Scientist: The starting design is a 90-residue minibinder against a bacterial 4Fe-4S dicluster domain-containing protein, or possibly one domain of it.

Target: MAAFKERPTDLQNHDYPKITIFSDWCKRCGICVAFCPKKVLAMDQDRKVYVQSRENCIACHMCELRCPDFAINVEEGRTISATGEKGA

Starting design: SMAMRALENFRFAVRNGLLDGHREETMRLLDDVFNAPSDETRMRRASDFHVALFRTIFKMAKKKGYSKEDVMRLFREFAREREREYRANN

Predicted structure:
């Protein structure tokens, strides 16, 4: 098993994108939830956006680009970037 | 409304020279937003417009040596100031 090739079971900050939601700036419009192709995002009963399936995120950044209030941010996973896979 | 916030972001991009020769293409999509026949269609078009806008902004910013994060930081600051003005007036 290659020790540095991939660590998909480590959900902290390694192989999966980090998704940050700035609730104070979110207008609860639901656009990011509706357009996420992998259904990573959901809304609770107060219409607050939360991450329900982080492991499904493909870091397409579409939620960032669709939000006119810039209330969501996606950082790519970087733990294995020393192999150059993300940067290639 | 979402469409108005998207328009404000477009105007900010124009004022700061972030579209450099792509303004006409982006403006066409914005016109379609405000001509939408329903609120649902307007929201969808505004969302699509905002994507096209930022793809263009990132491309132009890269040519000037700015990162995606530099652009996002700039627009977050703009959006926070806009919201502060709203809250101060309401």
């Amino acid at each position: 098993m290659a020790a540095f090739k991939e660590r998909p079971t480590d959900l902290q900050n390694h192989d999966y994108p980090k998704i940050t939601i700035f609730s104070d700036w979110c207008k609860r419009c639901g656009i990011c939830v509706a357009f996420c192709p992998k259904k990573v995002l959901a809304m609770d009963q107060d219409r607050k956006v939360y991450v329900q399936s982080r492991e499904n995120c493909i870091a397409c950044h579409m939620c960032e680009l669709r939000c006119p209030d810039f209330a969501i941010n996606v950082e790519e996973g970087r733990t294995i970037s020393a192999t150059g896979e993300k940067g290639a | 409304s979402m469409a108005m916030r998207a328009l404000e972001n477009f105007r900010f991009a124009v004022r700061n020279g972030l579209l450099d020769g792509h303004r006409e293409e982006t403006m066409r999509l914005l016109d379609d937003v405000f001509n939408a026949p329903s609120d649902e269609t307007r929201m969808r078009r505004a969302s699509d417009f905002h994507v096209a806008l930022f793809r263009t902004i990132f491309k132009m910013a890269k040519k000037k040596g700015y990162s995606k994060e530099d652009v996002m930081r700039l627009f977050r600051e703009f959006a926070r100031e806009r919201e502060r003005e709203y809250r101060a007036n309401n």

How does it sit?

Colleague: The structures are computed, as is every verdict on whether binding rises, falls or holds. Binder helices 1, 3 and 4 surround a target loop carrying P68, D69 and F70. Binder H50, F54, M72, F75, R76 and A79 gather around F70, while R5 and R82 form salt bridges with D69. Helix 3 also lies against the target's M62, L65 and R66, and helix 4 reaches its W25 and K27.

Scientist: Take the binder mutant F75L+R76N+E83D. F75 and R76 rest on target F70, and E83 touches W25 and pairs with K27. What happens?

Colleague: Predicted affinity is far lower, with no reliable placement on the target. Three side chains shrink together, but the contacts cannot explain the loss or assign it to one mutation.

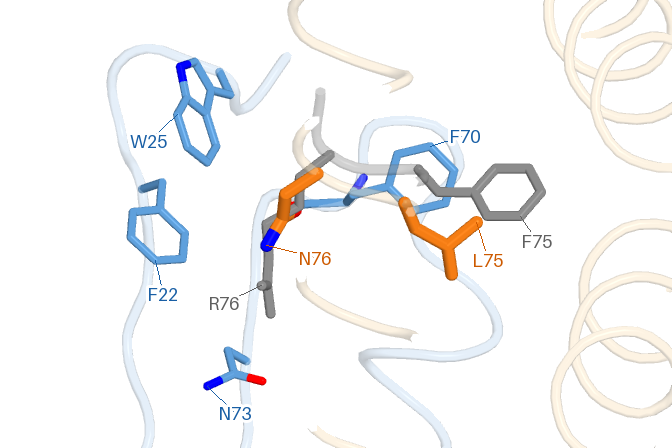
R76N and F75L near target F22, W25, F70 and N73, with old side chains gray, new ones orange and target residues blue. These views use one predicted model apiece and draw its polar contacts as dashes; the discussion ignores those that don't recur across predictions.

Scientist: What about H50L+R80M+E83D? Binder H50 hydrogen-bonds to the backbone of target L65 and touches P68 and F70. R80 leans on W25, and E83 meets W25 and K27.

Colleague: It is predicted to weaken binding greatly, leaving the complex uncertain. Leucine cannot make histidine's side-chain hydrogen bond, which makes H50L a suspect, though it is not isolated.

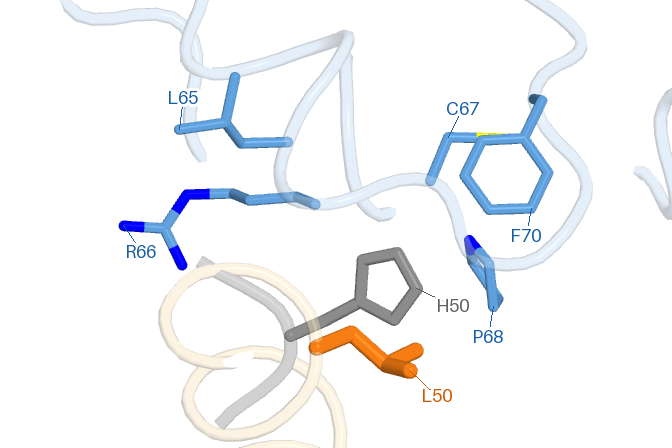
H50L laid onto the earlier pose, with target L65, R66, C67, P68 and F70.

Scientist: And F54M alone, where the binder's ring lies against target F70?

Colleague: That ranks higher and becomes the best design so far. M54 still contacts F70, although binder A79 no longer does. A flexible, nonpolar methionine may fit beside the target's ring more easily than another rigid ring.

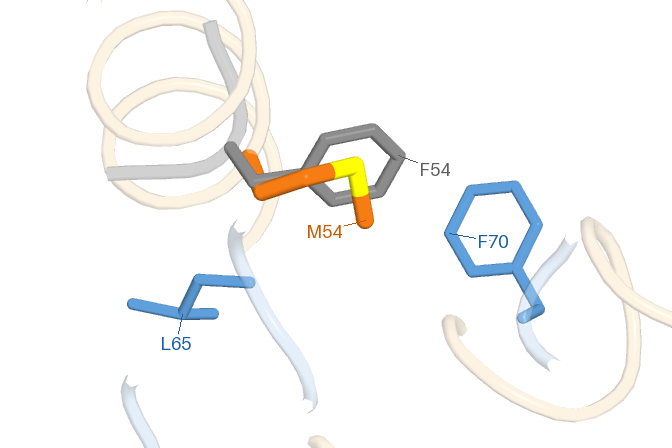
F54M beside target L65 and F70.

Scientist: With M54 in place, consider R5Y+V51H+E83L. R5 touches target K27 and P68 and pairs with D69. V51 sits against M62, L65 and R66, and E83 pairs with K27.

Colleague: It ranks far lower, and no dependable pose emerges. Two salt bridges become impossible and a polar ring replaces valine at a largely nonpolar patch. Any of these could contribute.

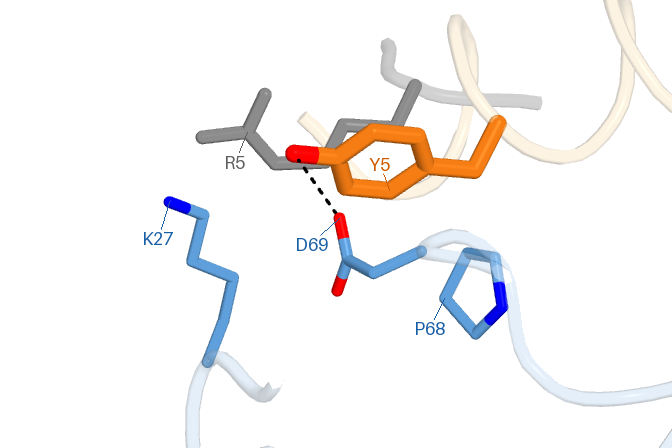
R5Y near target K27, P68 and D69.

Scientist: How about H50V by itself? The histidine still bonds to target L65 and contacts P68 and F70.

Colleague: This is expected to hurt badly, and the binder has no clear placement. Here one mutation is responsible. Valine, like leucine, lacks both the ring and its hydrogen-bonding nitrogens, so a merely hydrophobic side chain seems insufficient.

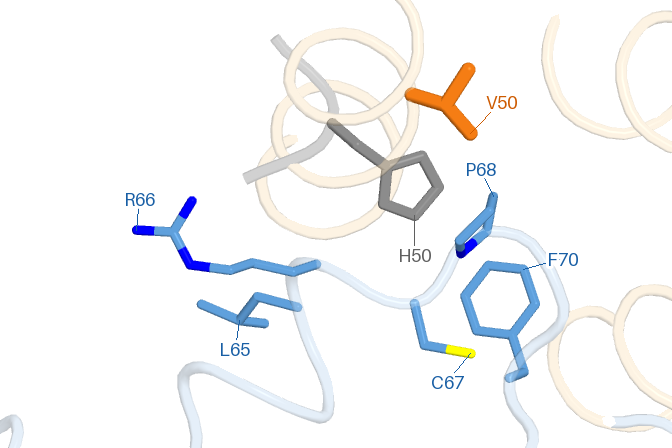
H50V laid onto the earlier pose, with target L65, R66, C67, P68 and F70.

Scientist: Then D48V+R76Q+E83Q? D48 pairs with target R66 and E83 with K27, while R76 only grazes F70 and N73.

Colleague: Predicted affinity falls a long way, without a trustworthy complex. Neutralizing both acids removes the partners of two positive target residues, a plausible cause, though R76Q may share the cost.

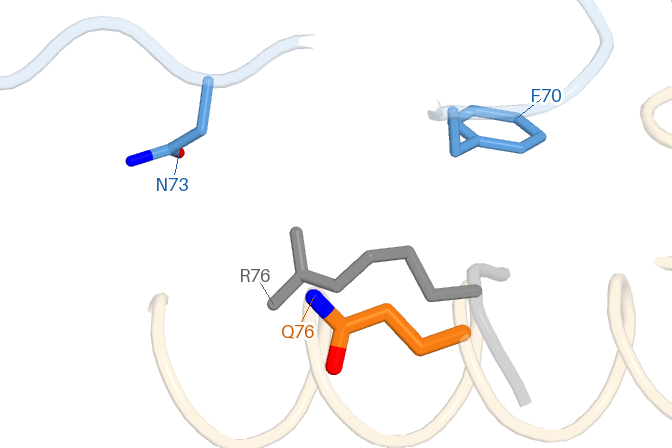
R76Q laid onto the earlier pose, with target F70 and N73.

Scientist: What does R5K+K62Y+R82K do? R5 contacts target K27, P68 and D69. R82 bonds to the P68 backbone and pairs with D69, and binder K62 has no lasting partner.

Colleague: It is predicted to weaken binding sharply, and the pose is unresolved. Lysine keeps the charge but lacks arginine's flat group of hydrogen-bond donors. The target loop may need that geometry, although K62Y clouds the comparison.

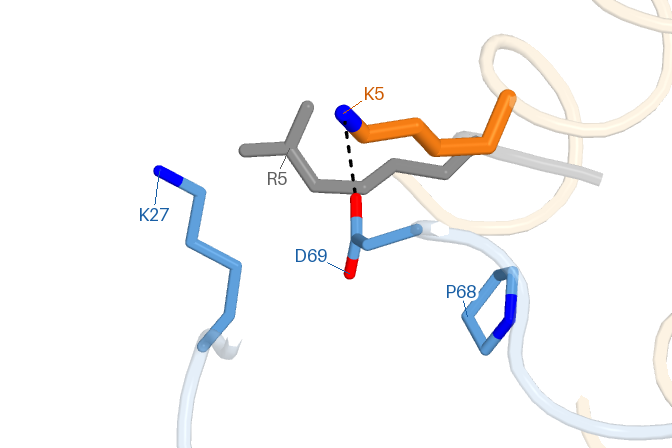
R5K near target K27, P68 and D69.

Scientist: And V51L+K62V+R76F? V51 nestles against target M62, L65 and R66, binder K62 has no steady contact, and R76 brushes F70 and N73.

Colleague: The mutant ranks lower. L51 keeps the same partners, V62 finds none, and F76 reaches target F22 and W25. Binder H50 gains R66 and A79 regains F70, but R5 loses P68. Larger side chains may shift the fit, though the contacts do not settle the cause.

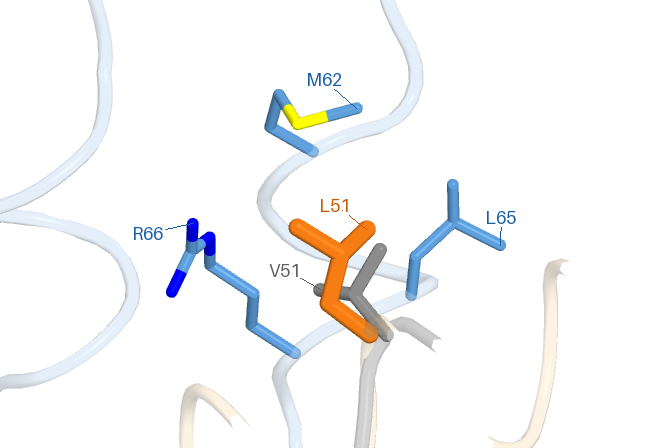
V51L against target M62, L65 and R66.

Scientist: Consider R5E+D48E+R76V. R5 pairs with target D69 beside K27 and P68, D48 pairs with R66, and R76 skims F70 and N73.

Colleague: It is expected to hurt greatly, with no convincing pose. Glutamate at position 5 would face the negative D69, turning attraction into repulsion. That seems the likeliest problem, but the other mutations are not cleared.

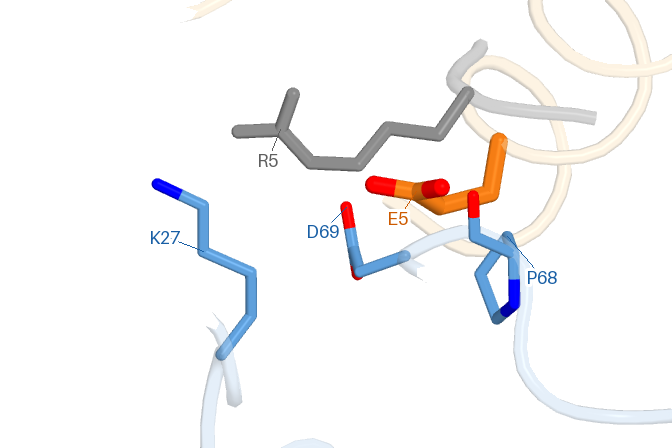
R5E laid onto the earlier pose, with target K27, P68 and D69.

Scientist: What of S47W+K68R+F75V? Binder S47 touches target I31 and hydrogen-bonds to R66. K68 bonds to H61 and pairs with E64, and F75 meets F70.

Colleague: Predicted affinity is much lower, and the arrangement is uncertain. Tryptophan may crowd the serine's space and forfeit its bond, while valine may fall short of F70.

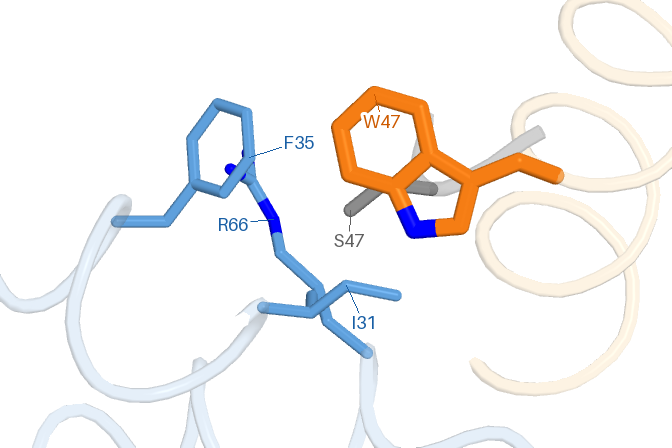
S47W near target I31, F35 and R66.

Scientist: How does M2L+M54L+R76M fare? M2 lies on target I31 and P68, M54 lies on F70, and R76 lightly touches F70 and N73.

Colleague: It ranks far lower and yields no reliable complex. Leucine preserves methionine's nonpolar character but branches, so shape may matter at position 2 or 54. The individual effects remain unknown.

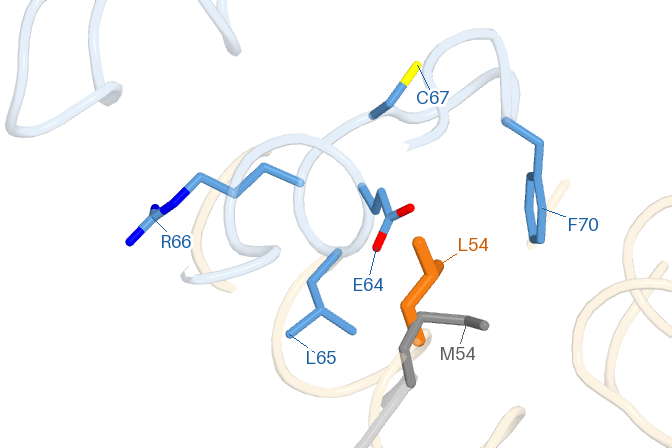
M54L near target E64, L65, R66, C67 and F70.

Scientist: And R45N+S47V+R55L? Binder R45 has no regular partner, S47 meets target I31 and R66, and R55 just brushes M62 and L65.

Colleague: This is predicted to weaken binding substantially, with no settled placement. Valine, like tryptophan, removes the hydroxyl available to R66. Losing two arginines could also affect the binder's own helix.

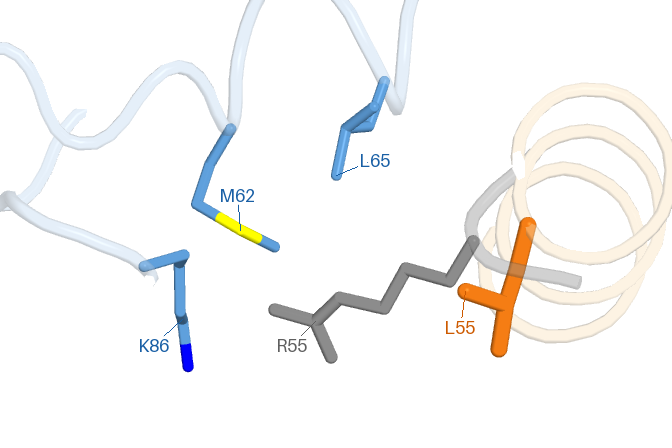
R55L laid onto the earlier pose, with target M62, L65 and K86.

Scientist: What about just R80N, where the arginine rests on target W25?

Colleague: Predicted affinity is lower. N80 still touches W25, and binder R76 gains a hydrogen bond to the F70 backbone, but R5 loses K27 and S47 loses I31. A long arginine probably covers the tryptophan ring better than a short amide does.

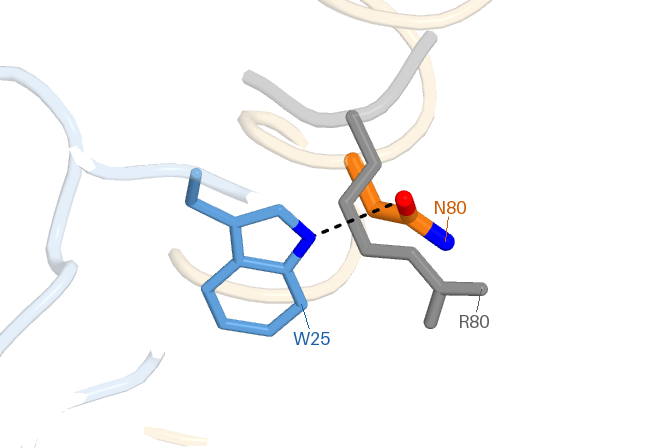
R80N beside target W25.

Scientist: Take M2Y+A52E+F75L. M2 contacts target I31 and P68, A52 has no persistent contact, and F75 sits against F70.

Colleague: It is expected to help, and all three mutations carry into the best design so far. Y2 keeps both partners, adds target C29 and hydrogen-bonds to the R66 backbone. L75 retains F70, and E52 makes no steady contact. Binder A79 regains F70, while K68 loses its bond to H61. Tyrosine's combination of ring and hydroxyl is an appealing explanation, but is not separately tested.

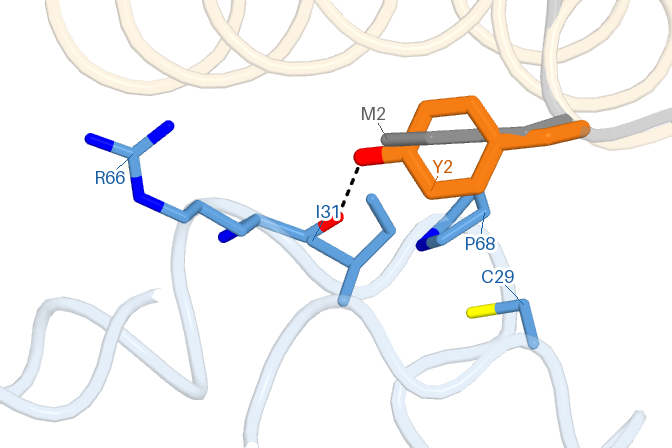
M2Y among target C29, I31, R66 and P68.

Scientist: On that background, what does R44Y+R76N+E83D do? R44 has no stable target contact, R76 touches F70, and E83 touches W25 and pairs with K27.

Colleague: It is predicted to strengthen binding and becomes the best design so far. Y44 covers target I31 and F35, and N76 contacts W25. D83 keeps the K27 salt bridge, though it sits near the like-charged D69. The added nonpolar contact may drive the gain. This design contains every mutation of the first mutant, which ranked far lower, so their effect appears to depend on the surrounding sequence.

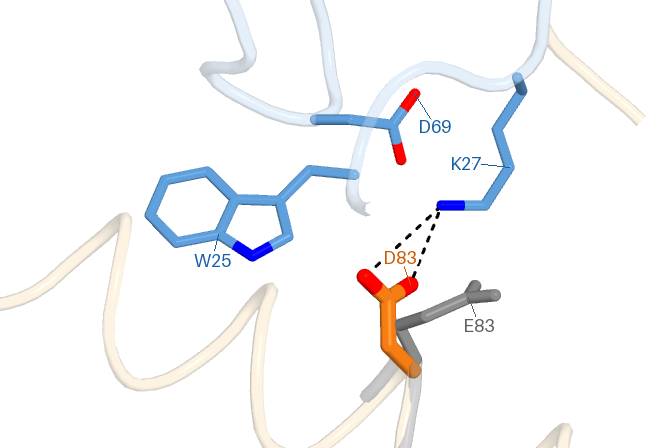
E83D near target W25, K27 and D69.

Scientist: From there, how about N9T+V51A+N76H? N9 bonds to the target's P68 backbone and touches F70. V51 meets M62, L65 and R66, and N76 meets W25.

Colleague: It ranks far lower. T9 keeps F70 but loses the hydrogen bond, and A51 keeps only L65. H76 contacts F22, W25 and F70, with hydrogen bonds to the latter two. Binder S47 and K68 also gain interactions, while Y2 loses C29, R5 loses K27 and Y44 loses I31. The additions apparently cannot offset a looser grip on the central loop and helix.

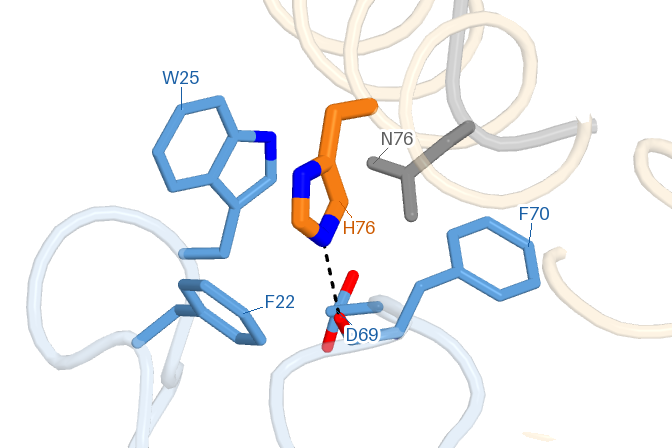
N76H near target F22, W25, D69 and F70.

Scientist: And R5I+M54Q+R82K? R5 contacts target K27, P68 and D69, M54 touches L65 and F70, and R82 holds the P68 backbone and D69.

Colleague: Predicted affinity drops steeply, and no pose is credible. Both arginines at D69 are replaced, and a polar amide enters a nonpolar spot. Either could be costly.

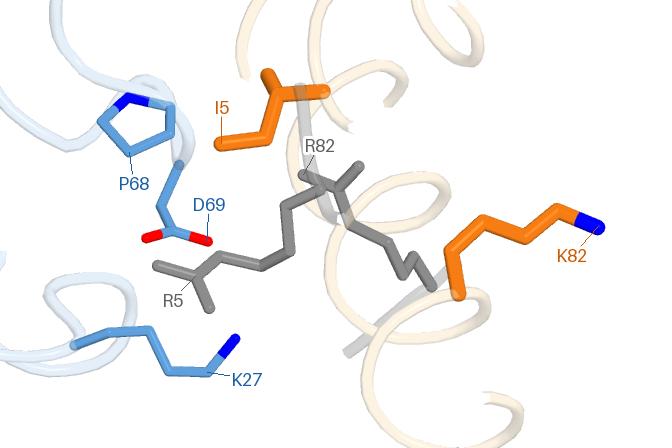
R5I and R82K near target K27, P68 and D69.

Scientist: What happens with M43R+R82L+D83N? Binder M43 lies on target I31, R82 holds P68 and D69, and D83 pairs with K27 close to D69.

Colleague: It is expected to hurt severely. R43 gives up I31 and approaches the target's like-charged R47, while L82 and N83 make no lasting contacts. Binder R5 loses K27, Y44 loses I31 and R80 loses a bond to the D69 backbone. Lost salt bridges and new repulsion probably combine.

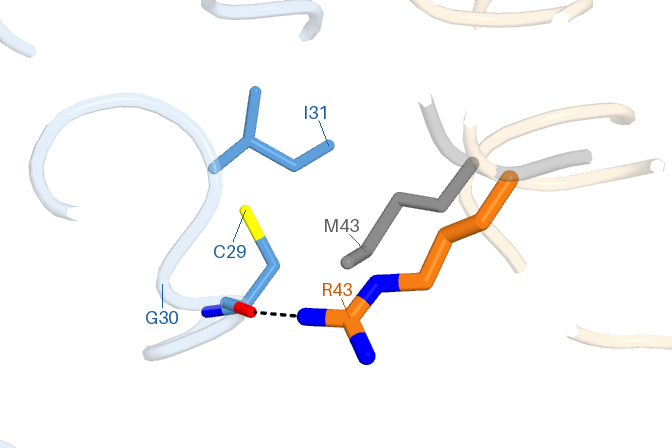
M43R near target C29, G30 and I31.

Scientist: Which design comes out on top?

Colleague: The one carrying M2Y+R44Y+A52E+F54M+F75L+R76N+E83D. It ranks far higher than the start, and its interface is predicted with confidence.

Final design: SYAMRALENFRFAVRNGLLDGHREETMRLLDDVFNAPSDETRMYRASDFHVELMRTIFKMAKKKGYSKEDVMRLLNEFARERDREYRANN

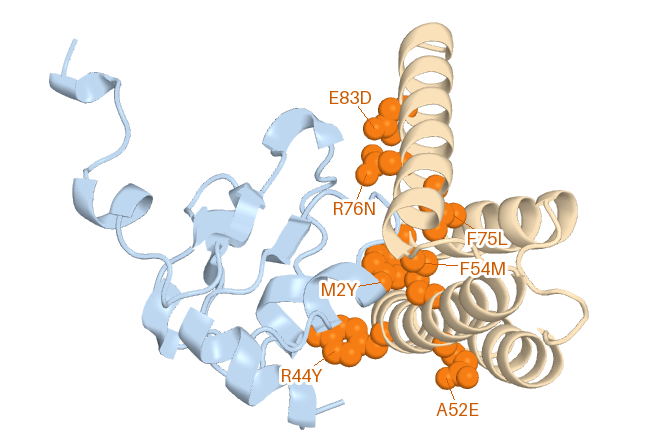
The whole final complex, with the target pale blue, the binder pale orange and side chains that differ from the start as orange spheres.

Scientist: So what does this target want from a binder?

Colleague: The predictions favor nonpolar enclosure of target F70 by binder M54, M72, L75 and A79, with H50 and N9 hydrogen-bonding to the nearby backbone. They favor arginines at 5 and 82 for target D69, acids at 48 and 83 for R66 and K27, and a long arginine at 80 over W25, beside N76. Binder V51 fits the patch around L65, a small S47 bonds to R66, and M43 with tyrosines at 2 and 44 covers I31 and its neighbors.

The evidence is firmest for H50, M54 and R80, which single mutations address. The rest comes from combinations or modelled contacts. The predictions argue against an aliphatic residue at 50, a short amide at 80, removing those salt bridges, resizing 47 or 51, and putting a positive charge at 43.